Antibody variants against a DUF6876 domain-containing protein

The target is a bacterial DUF6876 domain-containing protein: MCDNNQRRQEIEANLSQFCGSTTFYRHPLFRGFLYTEGVQYLAEAAEAYWLIDCILSHQINPKVKNNPDLQEFQLWQLVVSEDQTAVLTCLRDTDDPVLSQEIGYTDFCLPEISFYLCNKTLMLKSEY

The starting Fv, numbered sequentially along its heavy chain (HC) and light chain (LC), is: VH: QVQLQQSGPRLVRPSQTLSLTCAISGDSITIEISSWNWIRQSPSRGLEWLGYTAYDGSWRNDYAVSVKSRITVNPDTSRNQFTLQLNSVTPEDTALYYCARNNSDAGLDYWGQGTLVTVSS VL: QSALTQPASVSGSPGQSITISCTGTSSDIGGYSTVSWYQQHPDKAPKVLLYYLNYRASGVSSRFSGSKSGNTASLTISGLQAEDQADYHCSSYNRNSYFVFGGGTKLTVL

Computed backbone of the complex, before any changes:
């Protein structure tokens, strides 16, 4: 039995409950950014604050910072492979990637997760 | 260019309060993307973060567990500076003290010149 | 005791590449992507080299690069030069302590 299967199922069930957010959390290091209740839940439950950090650390990358479309809206996707490697991708649109980060190891328990970054606020797709 | 200028006494007796000031030029203490930190360095402990103050509509502070009962970091917006107060010092508090800015775009990117504080009788 | 473990010293000859390790836990390096590296010459304040794993501070040579695997971060310096002789410190965010630092590594350029 894999502990990740039980944790994954609990997290997936709970994620569906986040349809918007009334509380916003300021990132302690990237203080220009906020994140939603759903993102906070995911970071705690999946031990995934590193993922928030990864996304927000890339905001200084010229490929992101100097792209006007990305200042209004960003799609971020994490895809985890069975060998526990992952790729984090920033996209302008579903088929328009701007940058990718290879992650050599993660025990993140979902096979994929997506976020929107809008108006300096990171949120789950369900909270958009 | 951001500069951090430290001041304060270099010798403090045991049980007294260590008090240091960091004056900021080239940036505002209320800029929301920054936090204003105190860090000390000693041969036995290396670099050790002590605490910060930061503004985001209100002032926020947090302190290292090891000193939390004895430390206060206070901003002074009118002078664009912040202070460290460390109460009830012992010789183990002897260290080189730095103030530093943490910036969301660049980490701990500007440091003061350092103040060596000796705690002894 | 420092929260992050670094080797006490490393050495290399001019032109070589060296790597300095920084090992923490899932509560710092493993759980966050906020590893930074600082260079400190004698009698000087630390100077940020890399922040958030591998973003270089302004004016820092591309000879400096960073990475992490699990709970261990690494600073790699390629093409060693005499001016690289210094102490090197790693740091990470830790939710309970805000910043935690390594014990430092003295790099000697032979």
């Amino acid at each position: 039995m894999c502990d990740n299967n039980q944790r994954r199922q609990e997290i997936e069930a709970n994620l569906s409950q986040f349809c918007g957010s009334t509380t916003f959390y300021r990132h302690p290091l990237f203080r220009g950014f906020l994140y939603t209740e759903g993102v906070q839940y995911l970071a705690e439950a999946a031990e995934a604050y590193w993922l928030i950090d990864c996304i927000l650390s890339h905001q200084i990358n010229p490929k992101v910072k100097n792209n006007p479309d990305l200042q209004e809206f960003q799609l971020w996707q994490l895809v985890v492979s069975e060998d526990q490697t992952a790729v984090l991708t920033c996209l302008r649109d579903t088929d328009d990637p701007v940058l990718s980060q290879e992650i050599g190891y993660t025990d993140f328990c979902l096979p994929e997760i997506s976020f929107y970054l809008c108006n300096k606020t990171l949120m789950l797709k369900s909270e958009y | 260019q951001v500069q951090l200028q430290q001041s304060g006494p270099r010798l403090v007796r045991p049980s007294q309060t260590l008090s240091l000031t960091c004056a900021i030029s080239g940036d505002s203490i209320t800029i929301e993307i920054s936090s204003w930190n105190w860090i000390r360095q000693s041969p036995s402990r290396g670099l050790e973060w002590l605490g910060y103050t930061a503004y985001d509509g209100s002032w926020r502070n947090d302190y290292a567990v090891s000193v939390k009962s004895r430390i206060t970091v206070n901003p002074d917006t009118s002078r664009n500076q912040f202070t460290l107060q460390l109460n009830s010092v012992t010789p183990e508090d002897t260290a080189l003290y730095y103030c530093a800015r943490n910036n969301s775009d660049a980490g701990l990117d500007y440091w003061g010149q350092g103040t060596l504080v000796t705690v002894s009788s | 005791q420092s929260a992050l473990t670094q080797p006490a010293s490393v050495s290399g000859s001019p032109g070589q590449s060296i790597t300095i390790s920084c090992t923490g836990t899932s509560s710092d390096i493993g759980g966050y992507s906020t590893v930074s590296w600082y260079q400190q010459h004698p009698d000087k304040a630390p100077k940020v080299l890399l922040y958030y794993l591998n973003y270089r501070a302004s004016g820092v040579s591309s000879r400096f690069s960073g990475s992490k695997s699990g709970n261990t971060a690494s600073l790699t310096i390629s093409g060693l030069q005499a001016e690289d002789q210094a102490d090197y410190h790693c740091s990470s965010y830790n939710r309970n302590s805000y910043f935690v630092f390594g014990g430092g590594t003295k790099l000697t350029v032979l």

Every structure and binding effect described here is computed rather than measured.

1. Once HC D105->R/LC R95->S is made, the predicted interaction with the target is severely undermined. In the starting design, HC D105 grazes target I60 and LC R95 rests against target Y49. The variant cannot be placed reliably, so its contacts are unknown. The charge reversal, the loss of arginine's long side chain, or both could be responsible. The starting design remains the current lead.

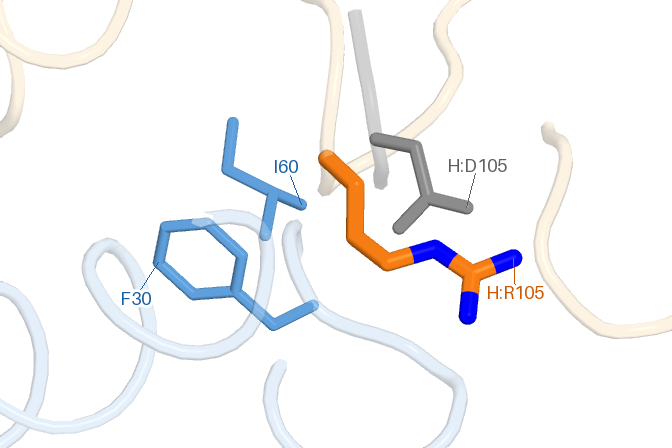
HC D105->R is overlaid on the earlier pose near target F30 and I60, with the old side chain gray, the new one orange and target residues blue. Dashes in these pictures mark polar contacts in a single prediction; the text goes by what most predictions agree on, which may be fewer bonds.

2. After HC A54->E/LC Y55->L, the binder is predicted to hold the target far more loosely than the current lead does. Beforehand, HC A54 lightly touches target R31 and LC Y55 lies against target I60. Glutamate near arginine sounds attractive, but no dependable pose emerges to show what either replacement does. Neither is kept.

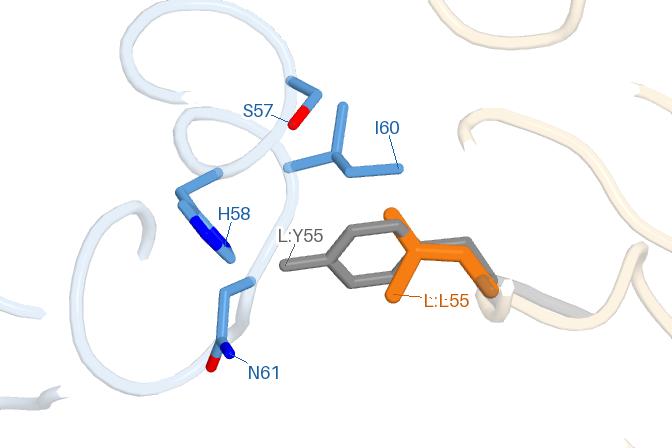
LC Y55->L is overlaid on the earlier pose beside target S57, H58, I60 and N61.

3. In silico, the affinity of HC I33->L/HC D105->W declines sharply relative to the current lead. The original residues only brush target R31 and I60, respectively, and the variant's pose is uncertain, so contacts offer little explanation. Both replacements of HC D105 so far are bulky, but neither comes alone. We drop this pair.

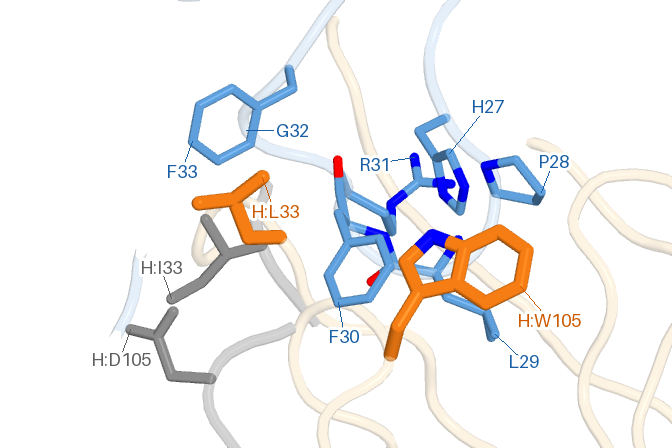
HC I33->L/HC D105->W is overlaid on the earlier pose along target H27 through F33.

4. Given LC T34->Y, the design is expected to surpass the current lead in binding. Threonine just reaches target L29, whereas tyrosine presses against target L29, F30 and I60. Covering this hydrophobic patch probably helps. Elsewhere, HC Y52 gains packing against target P28 and a hydrogen bond to its backbone. This design becomes the current lead.

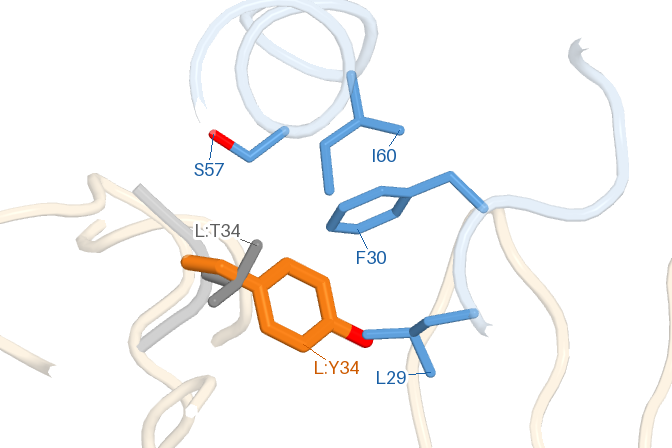
LC T34->Y appears with target L29, F30, S57 and I60, with the old binder laid onto the new pose.

5. The modeled complex suggests that HC E32->I/HC S104->Q tightens binding versus the current lead. HC position 32 trades a salt bridge with target R26 for packing against it, keeping its backbone hydrogen bond to target R31. HC S104 only skims the target, but glutamine reaches target F30 and hydrogen-bonds to the backbone of target R31 and G32. That longer polar side chain is a plausible source of the gain, though neither mutation is tested alone. Meanwhile, LC Y34 picks up target D53 and S57, and HC Y52 and R60 release target P28. Both mutations carry forward.

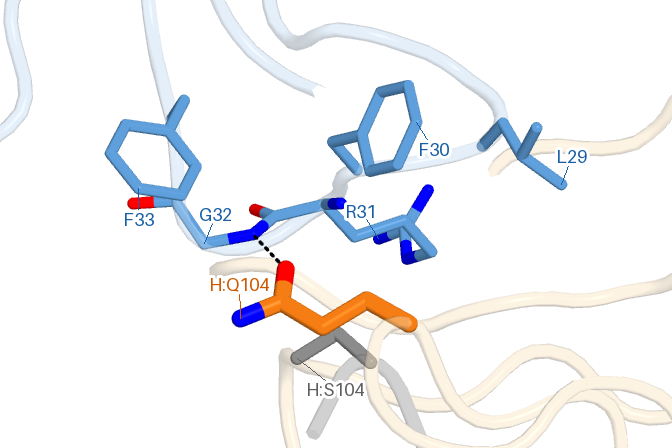
HC S104->Q is shown beside target L29 through F33.

6. Once LC R95->Q is made, the predicted interaction is weaker than in the current lead. Both side chains lean on target Y49, so the contacts do not explain the loss. Arginine's charge or extra reach may matter, and it stays.

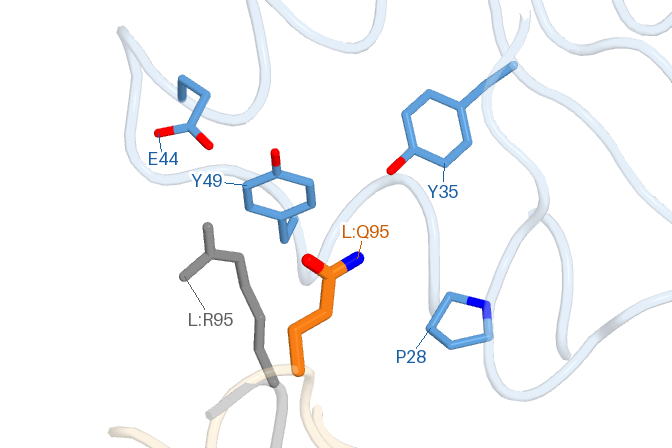
LC R95->Q is shown with target P28, Y35, E44 and Y49.

7. After LC S33->A, the binder is predicted to hold on about as tightly as the current lead. Serine has no consistent partner here, and alanine merely grazes target S57. LC Y55 gains contact with target P62, and LC Y93 with target H27 and D53, while LC Y34 loses its hydrogen bond to the target D53 backbone. These shifts may cancel out. The mutation is not kept.

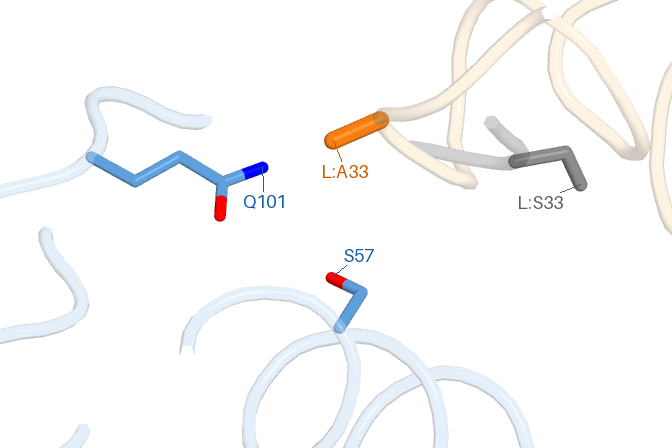
LC S33->A appears with target S57 and Q101, with the old binder laid onto the new pose.

8. In silico, the reversion LC Y34->T improves affinity over the current lead. By now, the tyrosine sits against target D53 and S57, hydrogen-bonding to S57 and to the backbone of D53 and C54. Threonine instead settles against target L29 and F30. LC Y93 gains target H27 and D53, while LC Y32 leaves target W50. The preference at LC position 34 thus appears to depend on the HC mutations: here, as in design 4, the favored residue is the one covering target L29 and F30. This design becomes the current lead.

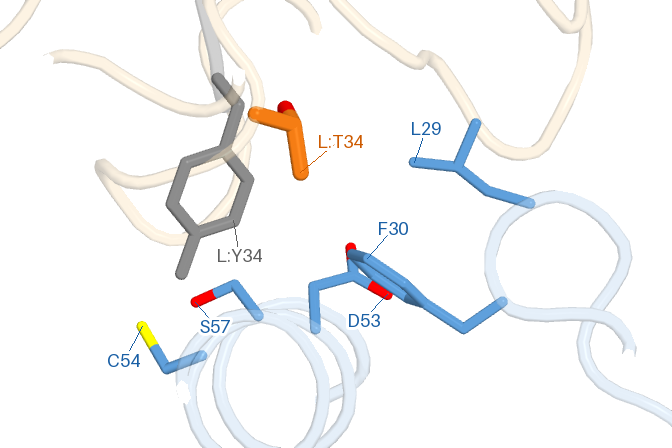
LC Y34->T is shown with target L29, F30, D53, C54 and S57.

9. Given LC Y93->A, the design is expected to fall far short of the current lead in binding. The tyrosine spans target H27, L29 and D53, while alanine scarcely reaches L29. LC Y98 also loses its hydrogen bond to the target P28 backbone, although LC Y32 regains target W50. The ring probably both fills space and steadies its neighbors. We keep it.

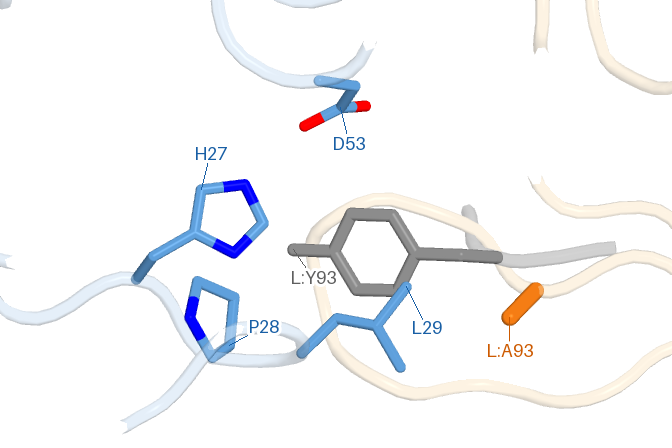
LC Y93->A is shown with target H27, P28, L29 and D53.

10. The modeled complex suggests that LC Y32->V/LC S33->I loosens binding versus the current lead. Neither residue at LC position 32 has a stable contact, and isoleucine adds target D53 to serine's contact with target C54. However, LC Y93 loses target H27 and D53, and LC Y98 loses its bond to the target P28 backbone. Disturbing these neighbors may outweigh the added packing. The pair is discarded.

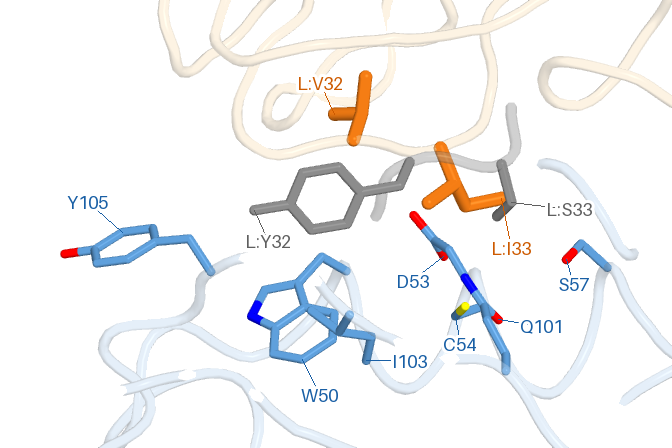
LC Y32->V/LC S33->I is shown amid target residues including W50, D53, C54 and S57.

11. Once LC Y55->F is made, the predicted interaction is undermined relative to the current lead. Without its hydroxyl, the ring keeps target I60 but exchanges target N61 for P62, and HC D105 loses target I60. Gains elsewhere, HC I32 against target R26 and LC Y32 against target W50 and D53, apparently do not compensate. The hydroxyl may help position the ring beside polar N61 on the target, and tyrosine stays.

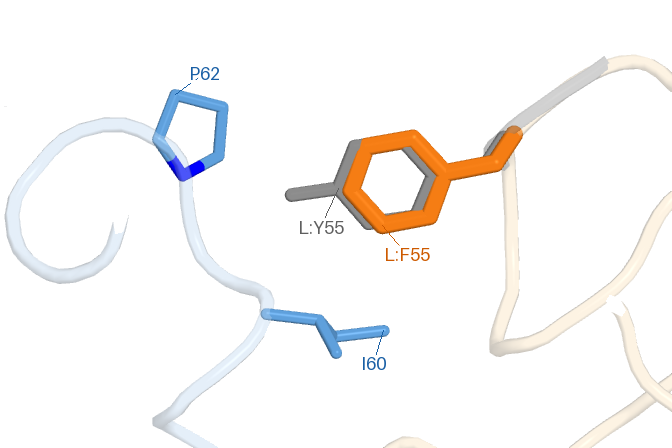
LC Y55->F appears with target I60 and P62, with the old binder laid onto the new pose.

12. After HC Q104->Y/LC R95->I, the binder is predicted to hold on far more loosely than the current lead. The new tyrosine contacts target F30, F33 and I60 but lacks glutamine's hydrogen bonds to the target R31 and G32 backbone. LC R95, which in the current lead forms a salt bridge with target E44 and rests on target Y49, gives way to an isoleucine touching target W50. Both mutations trade polar interactions for hydrophobic contact, so either could be costly. Neither is kept.

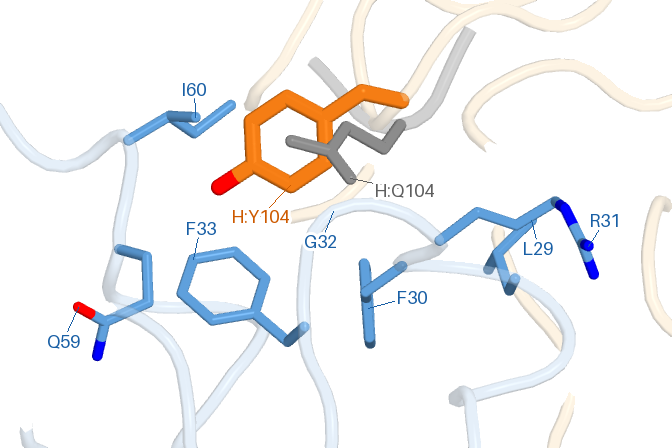
HC Q104->Y is shown with target L29 through F33, Q59 and I60.

13. In silico, the affinity of HC S35->D declines relative to the current lead. Aspartate makes fuller contact with target R31 than serine does, but forms no salt bridge. HC Y55 loses its backbone hydrogen bond to that arginine and LC Y93 loses target H27, despite some new LC packing elsewhere. An unpaired charge at the interface may be the cost. Serine stays.

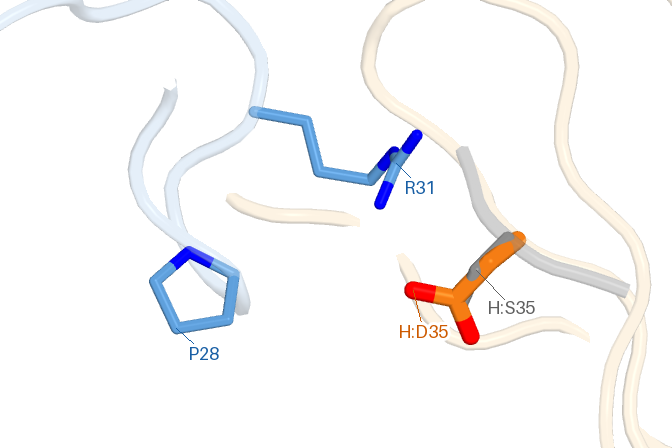
HC S35->D is shown with target P28 and R31.

14. Given LC T34->N, the design is expected to fall short of the current lead in binding. Asparagine keeps target F30 but loses target L29, consistent with the idea that this position should cover both. HC D105 also loses target I60, and LC Y98 its bond to the target P28 backbone. New contacts, including a salt bridge from LC R95 to target D53, seem insufficient. Threonine stays.

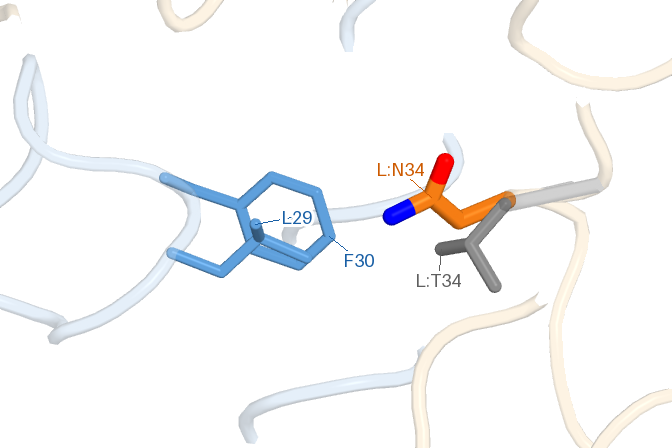
LC T34->N appears with target L29 and F30, with the old binder laid onto the new pose.

15. The modeled complex suggests that HC I32->R/LC Y55->V loosens binding versus the current lead. Arginine preserves the backbone hydrogen bond to target R31 but puts positive charge beside target R26. Valine touches target P62 in place of I60 and N61. Although LC G31 and Y32 gain contacts, HC Q104 loses its hold on target F30 and R31, and LC T34 loses target L29. Repulsion and lost packing could both contribute, and the pair is dropped.

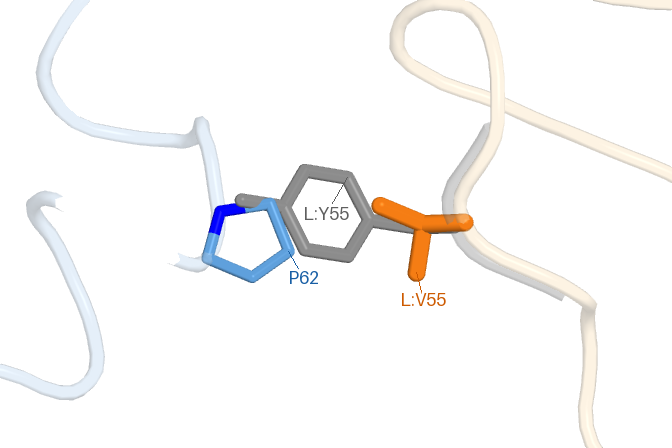
LC Y55->V appears with target P62, with the old binder laid onto the new pose.

The best overall is design 8. It differs from the start only by HC E32->I/HC S104->Q, has a confidently modeled interface, and is predicted to bind far better.

Its sequence is: VH: QVQLQQSGPRLVRPSQTLSLTCAISGDSITIIISSWNWIRQSPSRGLEWLGYTAYDGSWRNDYAVSVKSRITVNPDTSRNQFTLQLNSVTPEDTALYYCARNNQDAGLDYWGQGTLVTVSS VL: QSALTQPASVSGSPGQSITISCTGTSSDIGGYSTVSWYQQHPDKAPKVLLYYLNYRASGVSSRFSGSKSGNTASLTISGLQAEDQADYHCSSYNRNSYFVFGGGTKLTVL

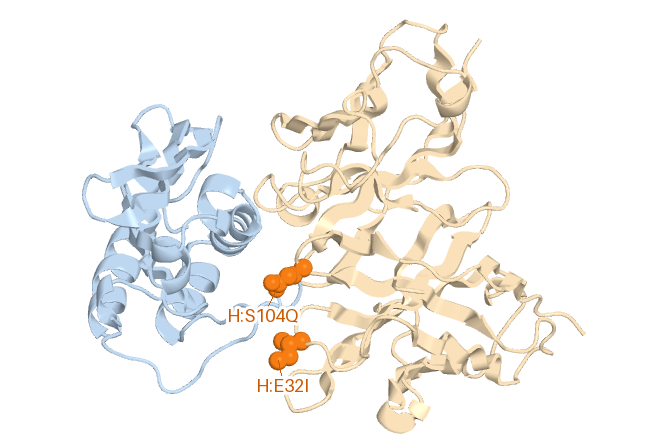
The whole final complex shows the target in pale blue, the binder in pale orange, and side chains that differ from the start as orange spheres.

So what does this target want? The predictions favor a binder that grips the target loop from R26 to G32 with both chains. On the HC, they favor I32 together with Q104, whose amide reaches the loop's backbone, while acidic HC D56 pairs with target R26. On the LC, they strongly favor keeping the large ring of Y93, which joins LC Y98 and F99 around target H27 to L29. LC position 34 does best when it covers target L29 and F30, which in this background means threonine.

Beyond that loop, the predictions favor tyrosine at LC position 55, against target I60 and N61, and arginine at LC position 95, beside target E44 and Y49. Even phenylalanine and glutamine, respectively, fall short there. They disfavor trimming LC Y93 to alanine, aspartate at HC position 35 and asparagine at LC position 34. More tentatively, since the evidence comes from paired mutations, they also argue against bulk at HC position 105, positive charge beside target R26, and giving up hydrogen bonds or salt bridges for hydrophobic contact.